# Nanobody mutations against a polymerase beta nucleotidyltransferase domain-containing protein

Bacterial target: MTLLQRLDRERVERREALRLEVRQQLRDVLRRLNPASEVVIFGSVAEPFHFTETSDIDLALAAEPAGLSIYQLTGLLAEEMGRPVDVILLSECRFRDRILEEGELWTLPR

Starting nanobody, numbered sequentially like the target: DVQLQESGGGLVQAGGSLRLSCAASGSINGFDIMGWWRQAPGKEREFVARILTGGKPFLADSVKGRFTISIDSAENTLALQMNRLKPEDTAVYYCFAAYGNEYWGQGTQVTVSS

Modelled complex:
Amino acid sequence: MTLLQRLDRERVERREALRLEVRQQLRDVLRRLNPASEVVIFGSVAEPFHFTETSDIDLALAAEPAGLSIYQLTGLLAEEMGRPVDVILLSECRFRDRILEEGELWTLPR
Amino acid sequence: DVQLQESGGGLVQAGGSLRLSCAASGSINGFDIMGWWRQAPGKEREFVARILTGGKPFLADSVKGRFTISIDSAENTLALQMNRLKPEDTAVYYCFAAYGNEYWGQGTQVTVSS
């Protein structure tokens, strides 16, 4: 294995470890904020080996969050996660069917 | 606004079966997410099963292989077939749907005796 192959493997492994850490942190924050019964995660955070140090977090909701606006939720998540978070409402999104098909649904306690 | 009403709950012996139904006042096919949750006394309401637009089902690990979720478009209902019931399945079962807002039924009691 060449030096370049070893460095690339280490980068790939580090990035996948980051994705797993970010997912755990995100789950903990979502359980505390509890904005919906289910949350769809999609994009690179949901796809093995596609998340990087510069990646945003993409979420979708099937319903307006209870007790706060989408803007407030987005801001709280970005602050807690230390990176940009995009939150979309599925009923207002033309990619709705694709997100539901390809996304990963997390359930939160009610 | 959308209203959901559950039916089919009751008392059954362990190993038995029940079929729950959920009637919707709007089209059952108009939701992003439809599903069943349950709540035992003193516990949080917990996920049981969901079905997405287009019919892709997903069930909690505790009920996989025993429960089946389906949509009957002709009757405009969501169904939960519950087989090989165990005492730990005893709970109030709630129908759930989401599109723009979250909607919950009033719940139906399922009691599984040993």

All structures and binding effects here come from computation rather than measurement.

## CDR contacts around target Glu38 and Arg96

The starting nanobody is the initial template. In its CDR2, Arg50 forms a salt bridge with target Glu38 and touches Leu105, while Lys56 hydrogen-bonds to the backbone of target Glu101. In CDR3, Tyr99 rests against target Ser91 and Arg96. Is predicted binding preserved, improved or reduced following R50M+K56H+Y99T?

Result: Greatly reduced, and no reliable binding pose emerges. Methionine cannot form the salt bridge and threonine covers less surface than tyrosine, but no single mutation can be blamed.

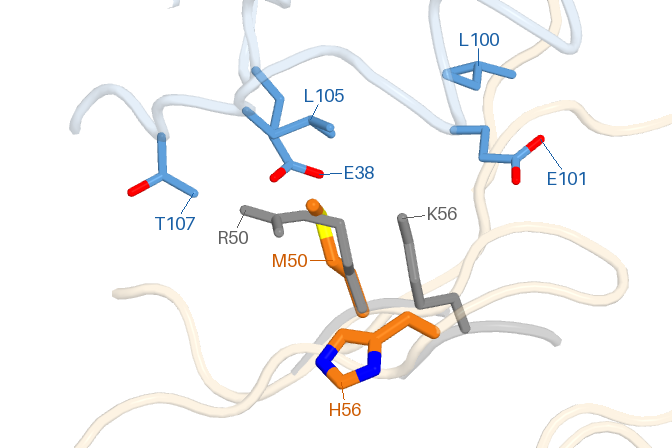
R50M and K56H on the template's pose near Glu38 and Glu101, with old side chains gray, new ones orange and target residues blue. Dashes in these pictures mark polar contacts in a single prediction; the text goes by what most predictions agree on, which may be fewer bonds.

The nanobody's Asp32, in CDR1, pairs with target Arg96 and touches Leu90 and Leu100. Its Glu102, in CDR3, hydrogen-bonds to target Ser37, including the backbone. If D32N+R50K+E102Q were the only difference from the template, would predicted binding remain the same?

Result: No, it would fall sharply, leaving no dependable pose. These mutations look conservative, yet together they remove two negative charges and reshape the partner of target Glu38.

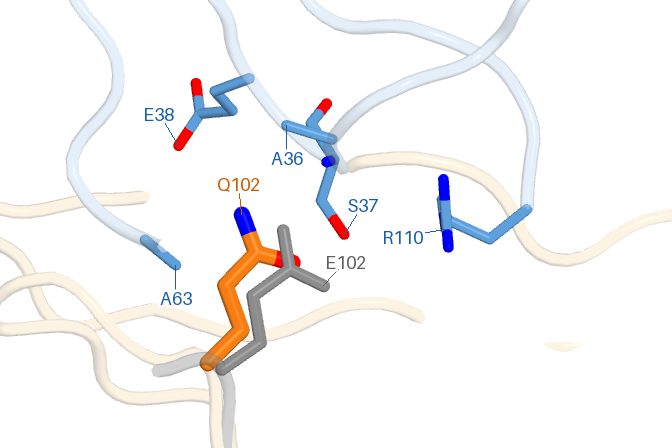
E102Q on the template's pose beside target Ser37.

D32L+R50H replaces the nanobody's salt-bridge partners for target Arg96 and Glu38. Would the modelled complex be more or less stable?

Result: About equally stable, so the template stays. Leu32 contacts target Ala62, Leu90 and Arg96, while His50 hydrogen-bonds to Glu38 and still touches Leu105. Framework Trp37 gains contacts, although the nanobody's Leu52 loses target Leu105 and its Ala98 loses Ala62. Nonpolar packing and a hydrogen bond may compensate for the salt bridges, or one mutation may offset the other.

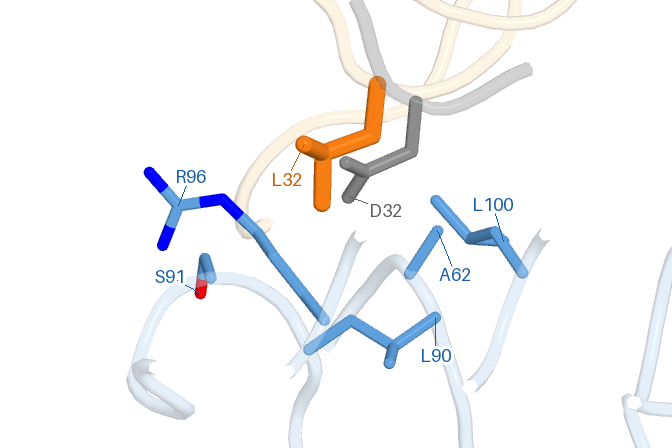
D32L among target Ala62, Leu90 and Arg96.

The nanobody's Phe31, in CDR1, has no lasting target contact, whereas Asp32 engages target Arg96 and Glu102 engages Ser37. What consequence does F31L+D32E+E102D have for predicted binding?

Result: Binding becomes much weaker, and the pose is uncertain. Both charges survive, so altered reach may matter, as may any support Phe31 gives its loop.

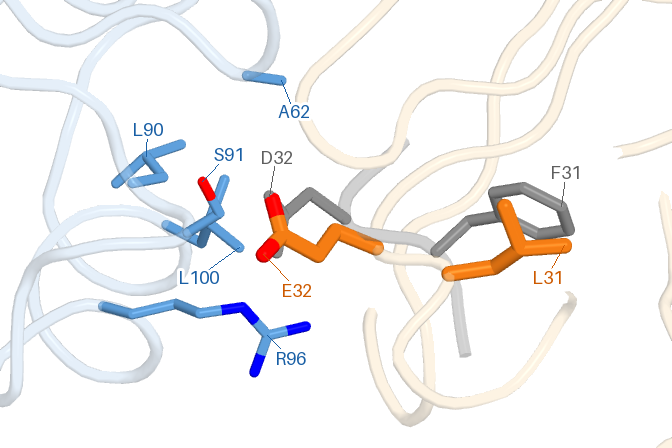
D32E and F31L on the template's pose near target Leu90 and Arg96.

The nanobody's Arg50 lies against Glu38 and Leu105, both in target strands. Is predicted binding preserved, improved or reduced following R50Y alone?

Result: Severely reduced, with no convincing pose. Tyrosine can donate a hydrogen bond, like the histidine tolerated alongside D32L, but its longer, rigid side chain may not present that donor to Glu38.

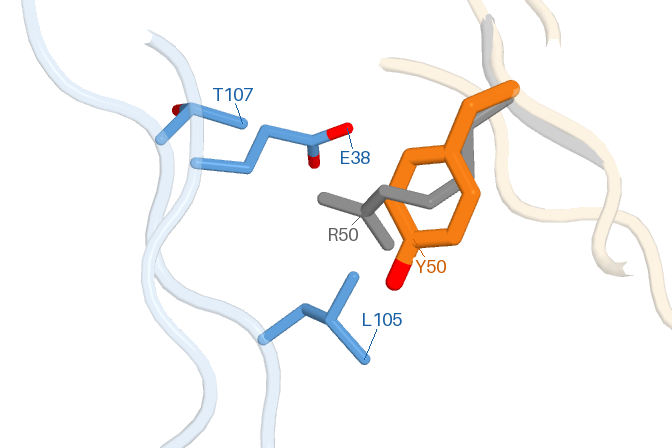
R50Y on the template's pose facing target Glu38, Leu105 and Thr107.

## The CDR2 face and the CDR3 loop

In CDR2, Leu52 nestles against target Leu100 and Leu105. If L52F were the only change, would predicted binding remain the same?

Result: No, it would decrease greatly. Phe52 still touches both leucines, and framework Trp37 gains target Thr107, but the nanobody's Asp32 loses Leu100. The ring may crowd this spot, though such small contact changes do not explain so large a drop.

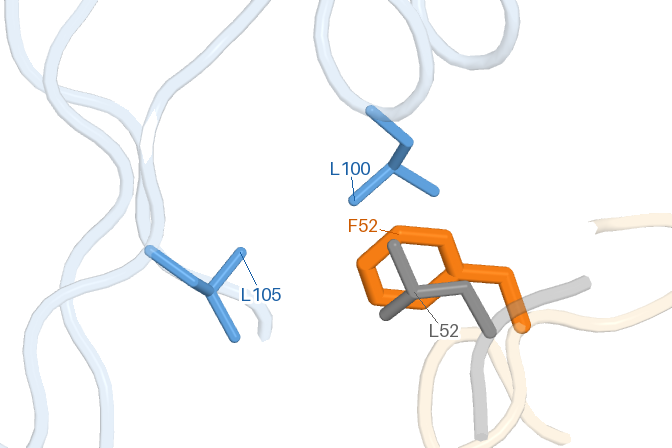
L52F against target Leu100 and Leu105.

F31A+L52S+T53S shrinks three nanobody residues: Phe31, without a steady contact; Leu52, on the target leucines; and Thr53, which grazes target Asp97. Would the modelled complex be more or less stable?

Result: Far less stable, with no trustworthy pose. Small, polar serine at 52 probably covers the leucines poorly, although the other mutations may contribute.

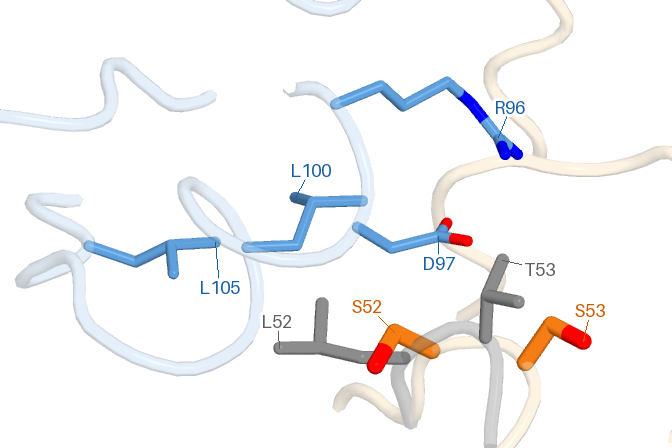
L52S and T53S on the template's pose near target Asp97, Leu100 and Leu105.

Gly100 in CDR3 makes backbone-to-backbone hydrogen bonds with target Ala62 and Glu64, while nearby Glu102 holds target Ser37. What does G100D+E102D do to predicted binding?

Result: Binding becomes much weaker, and no pose is well supported. Asp100 could disturb the close backbone pairing and bring negative charge near Glu64, while Asp102 may fall short of Ser37.

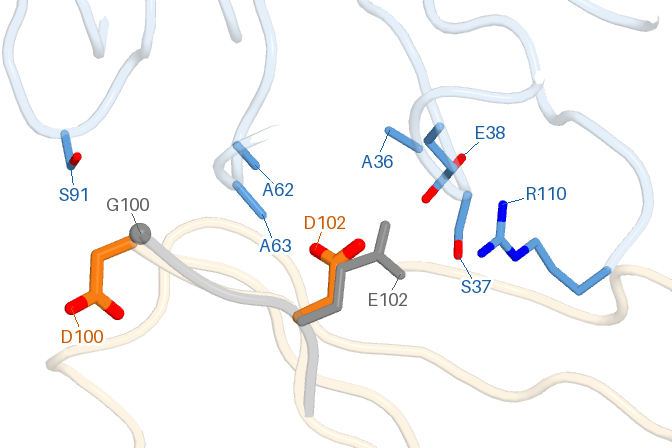
G100D and E102D on the template's pose near target Ser37 and Ala62.

R50E reverses the charge of the nanobody residue paired with target Glu38. Is predicted binding preserved, improved or reduced?

Result: Drastically reduced, without a credible pose. Two carboxylates facing each other would probably repel where opposite charges attract in the template.

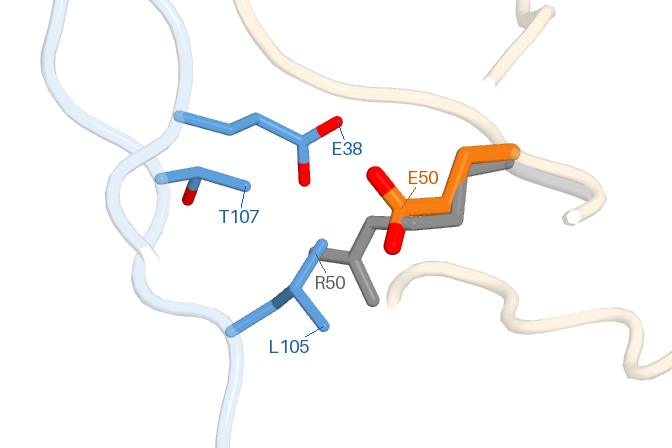
R50E on the template's pose opposite target Glu38.

The nanobody's Asp32 and Arg50 form its salt bridges, while Asn101 in CDR3 only brushes target Ala62 and Ala63. With D32N+R50N+N101R, would predicted binding remain the same?

Result: No, it would drop steeply, and the pose is unresolved. Unlike D32L+R50H, this candidate adds no nonpolar surface at 32, and Asn50 may be too short to reach target Glu38. The bulky Arg101 could also interfere.

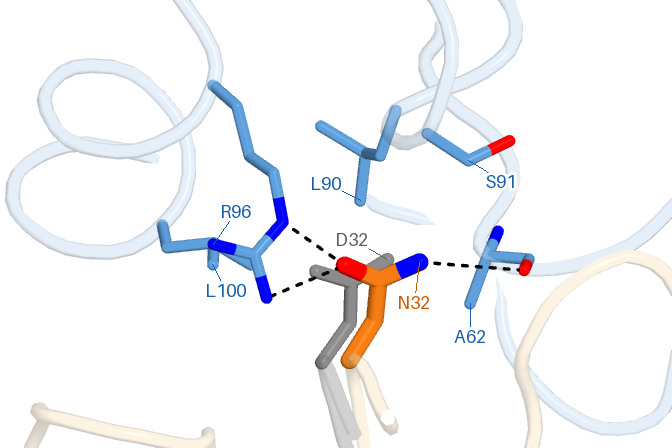
D32N near target Leu90, Arg96 and Leu100.

In CDR3, Ala98 touches target Ala62, Tyr99 lies on Ser91 and Arg96, and Gly100 pairs with the target backbone. If A98I+Y99R+G100R went into the nanobody, would the modelled complex be more or less stable?

Result: Much less stable, with no settled pose. Added bulk at 98 and 100 may push the backbones apart, and Arg99 may repel target Arg96. This candidate cannot separate those effects.

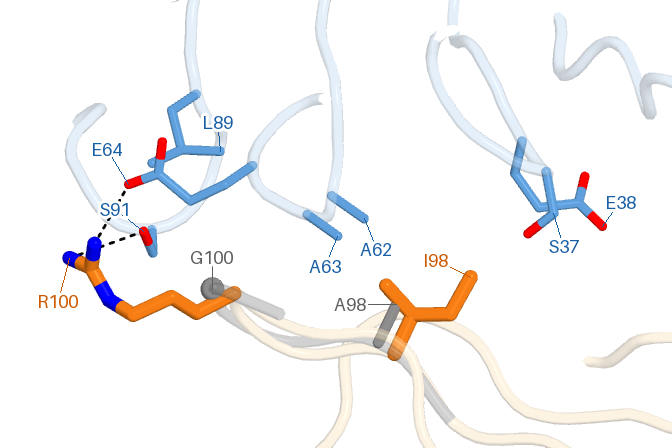
A98I and G100R by target Ala62, Ala63 and Glu64.

## The Leu90 patch and the Ser37 loop

The nanobody's Asp32 pairs with target Arg96 while lying against the nonpolar Leu90 and Leu100. What consequence does D32I have for predicted binding?

Result: Binding becomes stronger, and this candidate is the new template. Ile32 keeps contact with all three residues and adds target Ala62 and Ser91. Elsewhere, framework Trp37 gains target Leu108 and the nanobody's Ala98 loses Ala62. Filling this largely nonpolar patch appears to be worth more than the salt bridge, perhaps because aspartate pays a price for shedding water.

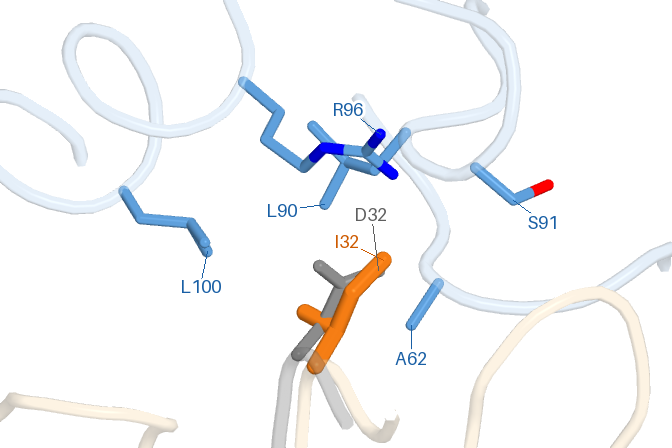
D32I amid target Ala62, Leu90, Ser91, Arg96 and Leu100.

In the Ile32 template, Glu102 still hydrogen-bonds to target Ser37 and its backbone. Is predicted binding preserved, improved or reduced following E102D alone?

Result: Greatly reduced, and no pose can be assigned with confidence. Aspartate keeps the charge but is one carbon shorter, suggesting that reach is critical. This mutation might also account for much of the loss in the two earlier candidates containing it.

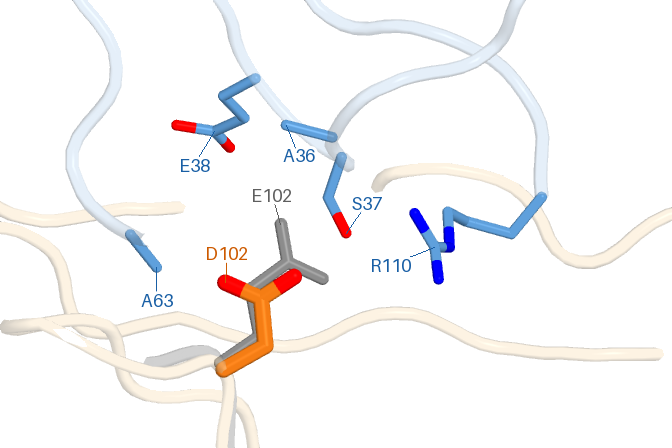
E102D beside target Ala36, Ser37 and Glu38.

E102H offers target Ser37 an imidazole in place of the nanobody's carboxylate. If that were the only difference, would predicted binding remain the same?

Result: No, it would fall a long way, with no reliable pose. Histidine can hydrogen-bond, but its ring probably cannot reproduce the arrangement of glutamate's two accepting oxygens.

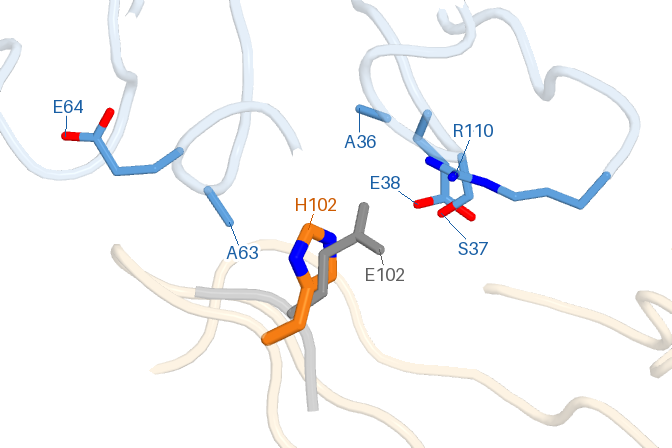
E102H near target Ser37 and Glu38.

## The target helix and neighboring loops

Neither Thr53 nor Gly54 in CDR2 contacts the target consistently in the current template. Would T53S+G54N make the modelled complex more or less stable?

Result: More stable, and both mutations join the template. Ser53 and Asn54 lightly touch Leu100 in the target helix, and Asn54 also brushes Glu101, while framework Trp37 loses target Leu108. A closer fit to the helix is plausible, but these faint contacts neither explain the gain fully nor show which mutation supplies it.

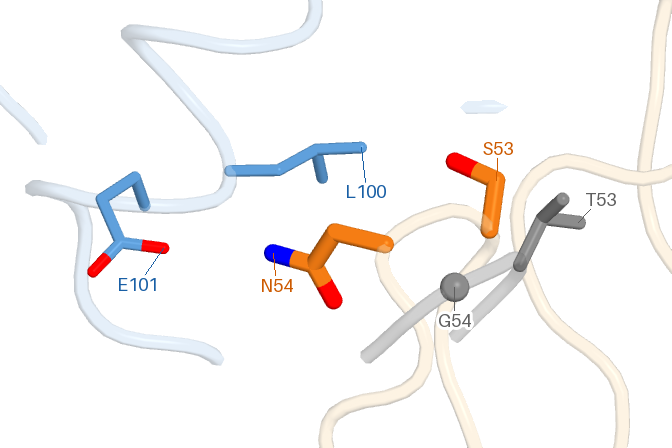
T53S and G54N near target Leu100 and Glu101.

The nanobody's Met34, in CDR1, has no steady target contact, its Leu52 sits on target Leu100 and Leu105, and its Asn101 skims Ala63. What does M34V+L52I+N101A do to predicted binding?

Result: Binding becomes stronger, and all three mutations are carried forward. Val34 still lacks a steady contact, Ile52 only grazes the two leucines, and Ala101 lightly touches target Ala63 and Glu64. The new interactions arise elsewhere: the nanobody's Asn54 hydrogen-bonds to target Glu101, and framework Glu44 meets Pro109. This suggests a subtle repositioning, which cannot be credited to any one mutation.

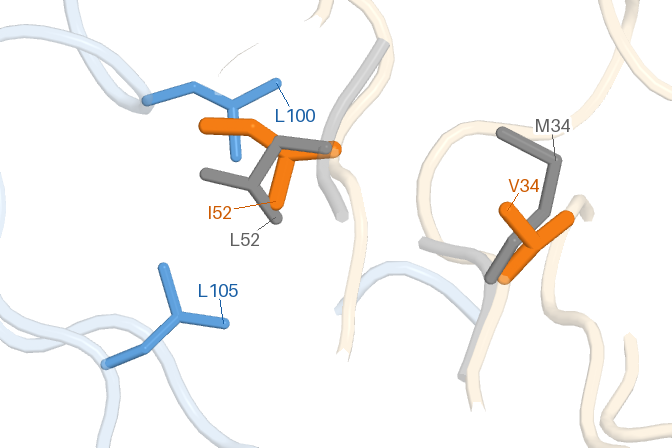
L52I and M34V with target Leu100 and Leu105.

The nanobody's Glu102 retains its hydrogen bonds to target Ser37 in this template. Is predicted binding preserved, improved or reduced following E102Y?

Result: Strongly reduced. Tyr102 leaves Ser37, instead hydrogen-bonding to target Glu38 and touching Ala63. The nanobody's Arg50 gains a hydrogen bond to target Thr107, but framework Glu44 and Arg45 lose their hold on Pro109 and Arg110. The new bonds apparently cannot make up for releasing both Ser37 and the target's tail.

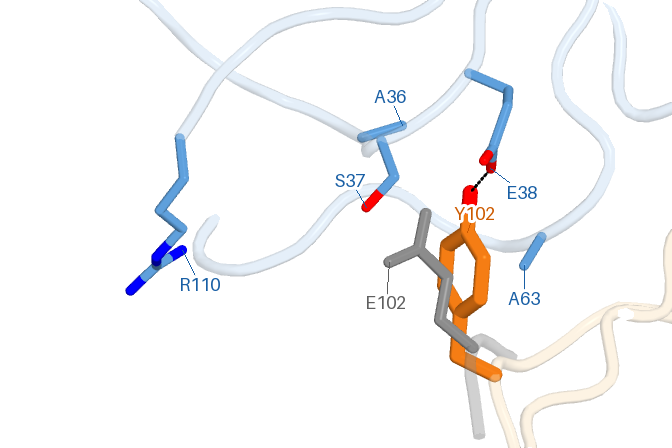
E102Y near target Ser37, Glu38 and Ala63.

The nanobody's Ile32 touches target Ala62, Leu90, Ser91, Arg96 and Leu100. With I32V as the only difference, would predicted binding remain the same?

Result: No, it would decrease, so Ile32 stays. Val32 loses Ser91 and Arg96. The nanobody's Ser53 gains a hydrogen bond to target Asp97, while its Asn54 loses the one to Glu101. One carbon smaller, valine probably underfills the patch.

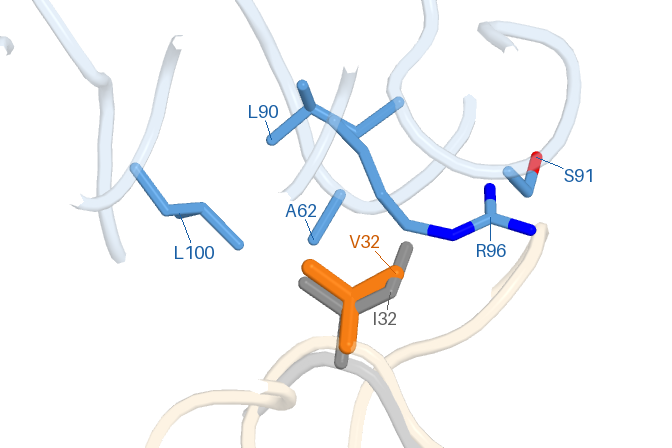
I32V among target Ala62, Leu90, Ser91, Arg96 and Leu100.

## What the target asks of a binder

The best design carries D32I+M34V+L52I+T53S+G54N+N101A. It has a confidently modelled interface and is predicted to bind far better than the starting nanobody.

Its sequence: DVQLQESGGGLVQAGGSLRLSCAASGSINGFIIVGWWRQAPGKEREFVARIISNGKPFLADSVKGRFTISIDSAENTLALQMNRLKPEDTAVYYCFAAYGAEYWGQGTQVTVSS

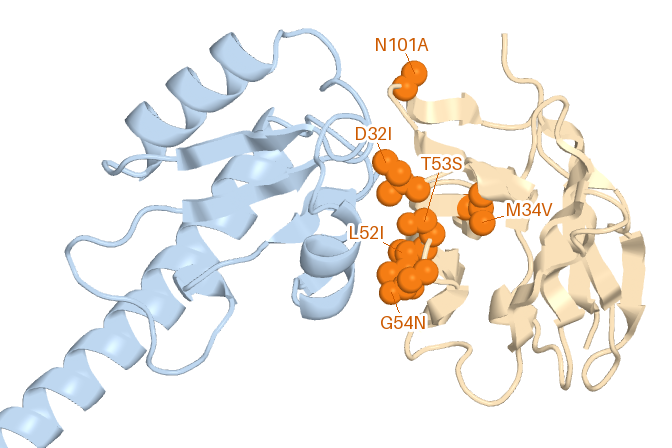
The whole final complex, with the target pale blue, the nanobody pale orange and side chains that differ from the start as orange spheres.

The predictions favor a nonpolar side chain at nanobody position 32 that spans the patch around target Leu90 and Leu100. Isoleucine does better there than aspartate or valine. They favor glutamate at 102 for target Ser37, and arginine at 50 for target Glu38, with histidine tolerated in combination with Leu32.

In CDR2, the preferred design has a medium aliphatic residue at 52, serine at 53, and asparagine at 54 bonding to target Glu101, though these preferences come from grouped mutations. In CDR3, it keeps Gly100 against the backbone of target Ala62 and Glu64, and Tyr99 on Ser91; neither is tested alone. The framework contributes too, with Trp37, Arg45 and Trp104 meeting target Arg110, Glu44 on Pro109, and Phe47 on Thr107.

The predictions argue against glutamate or tyrosine at nanobody position 50, phenylalanine at 52, and aspartate, histidine or tyrosine at 102. Less certainly, they discourage large or charged replacements for Gly100, where the two backbones meet.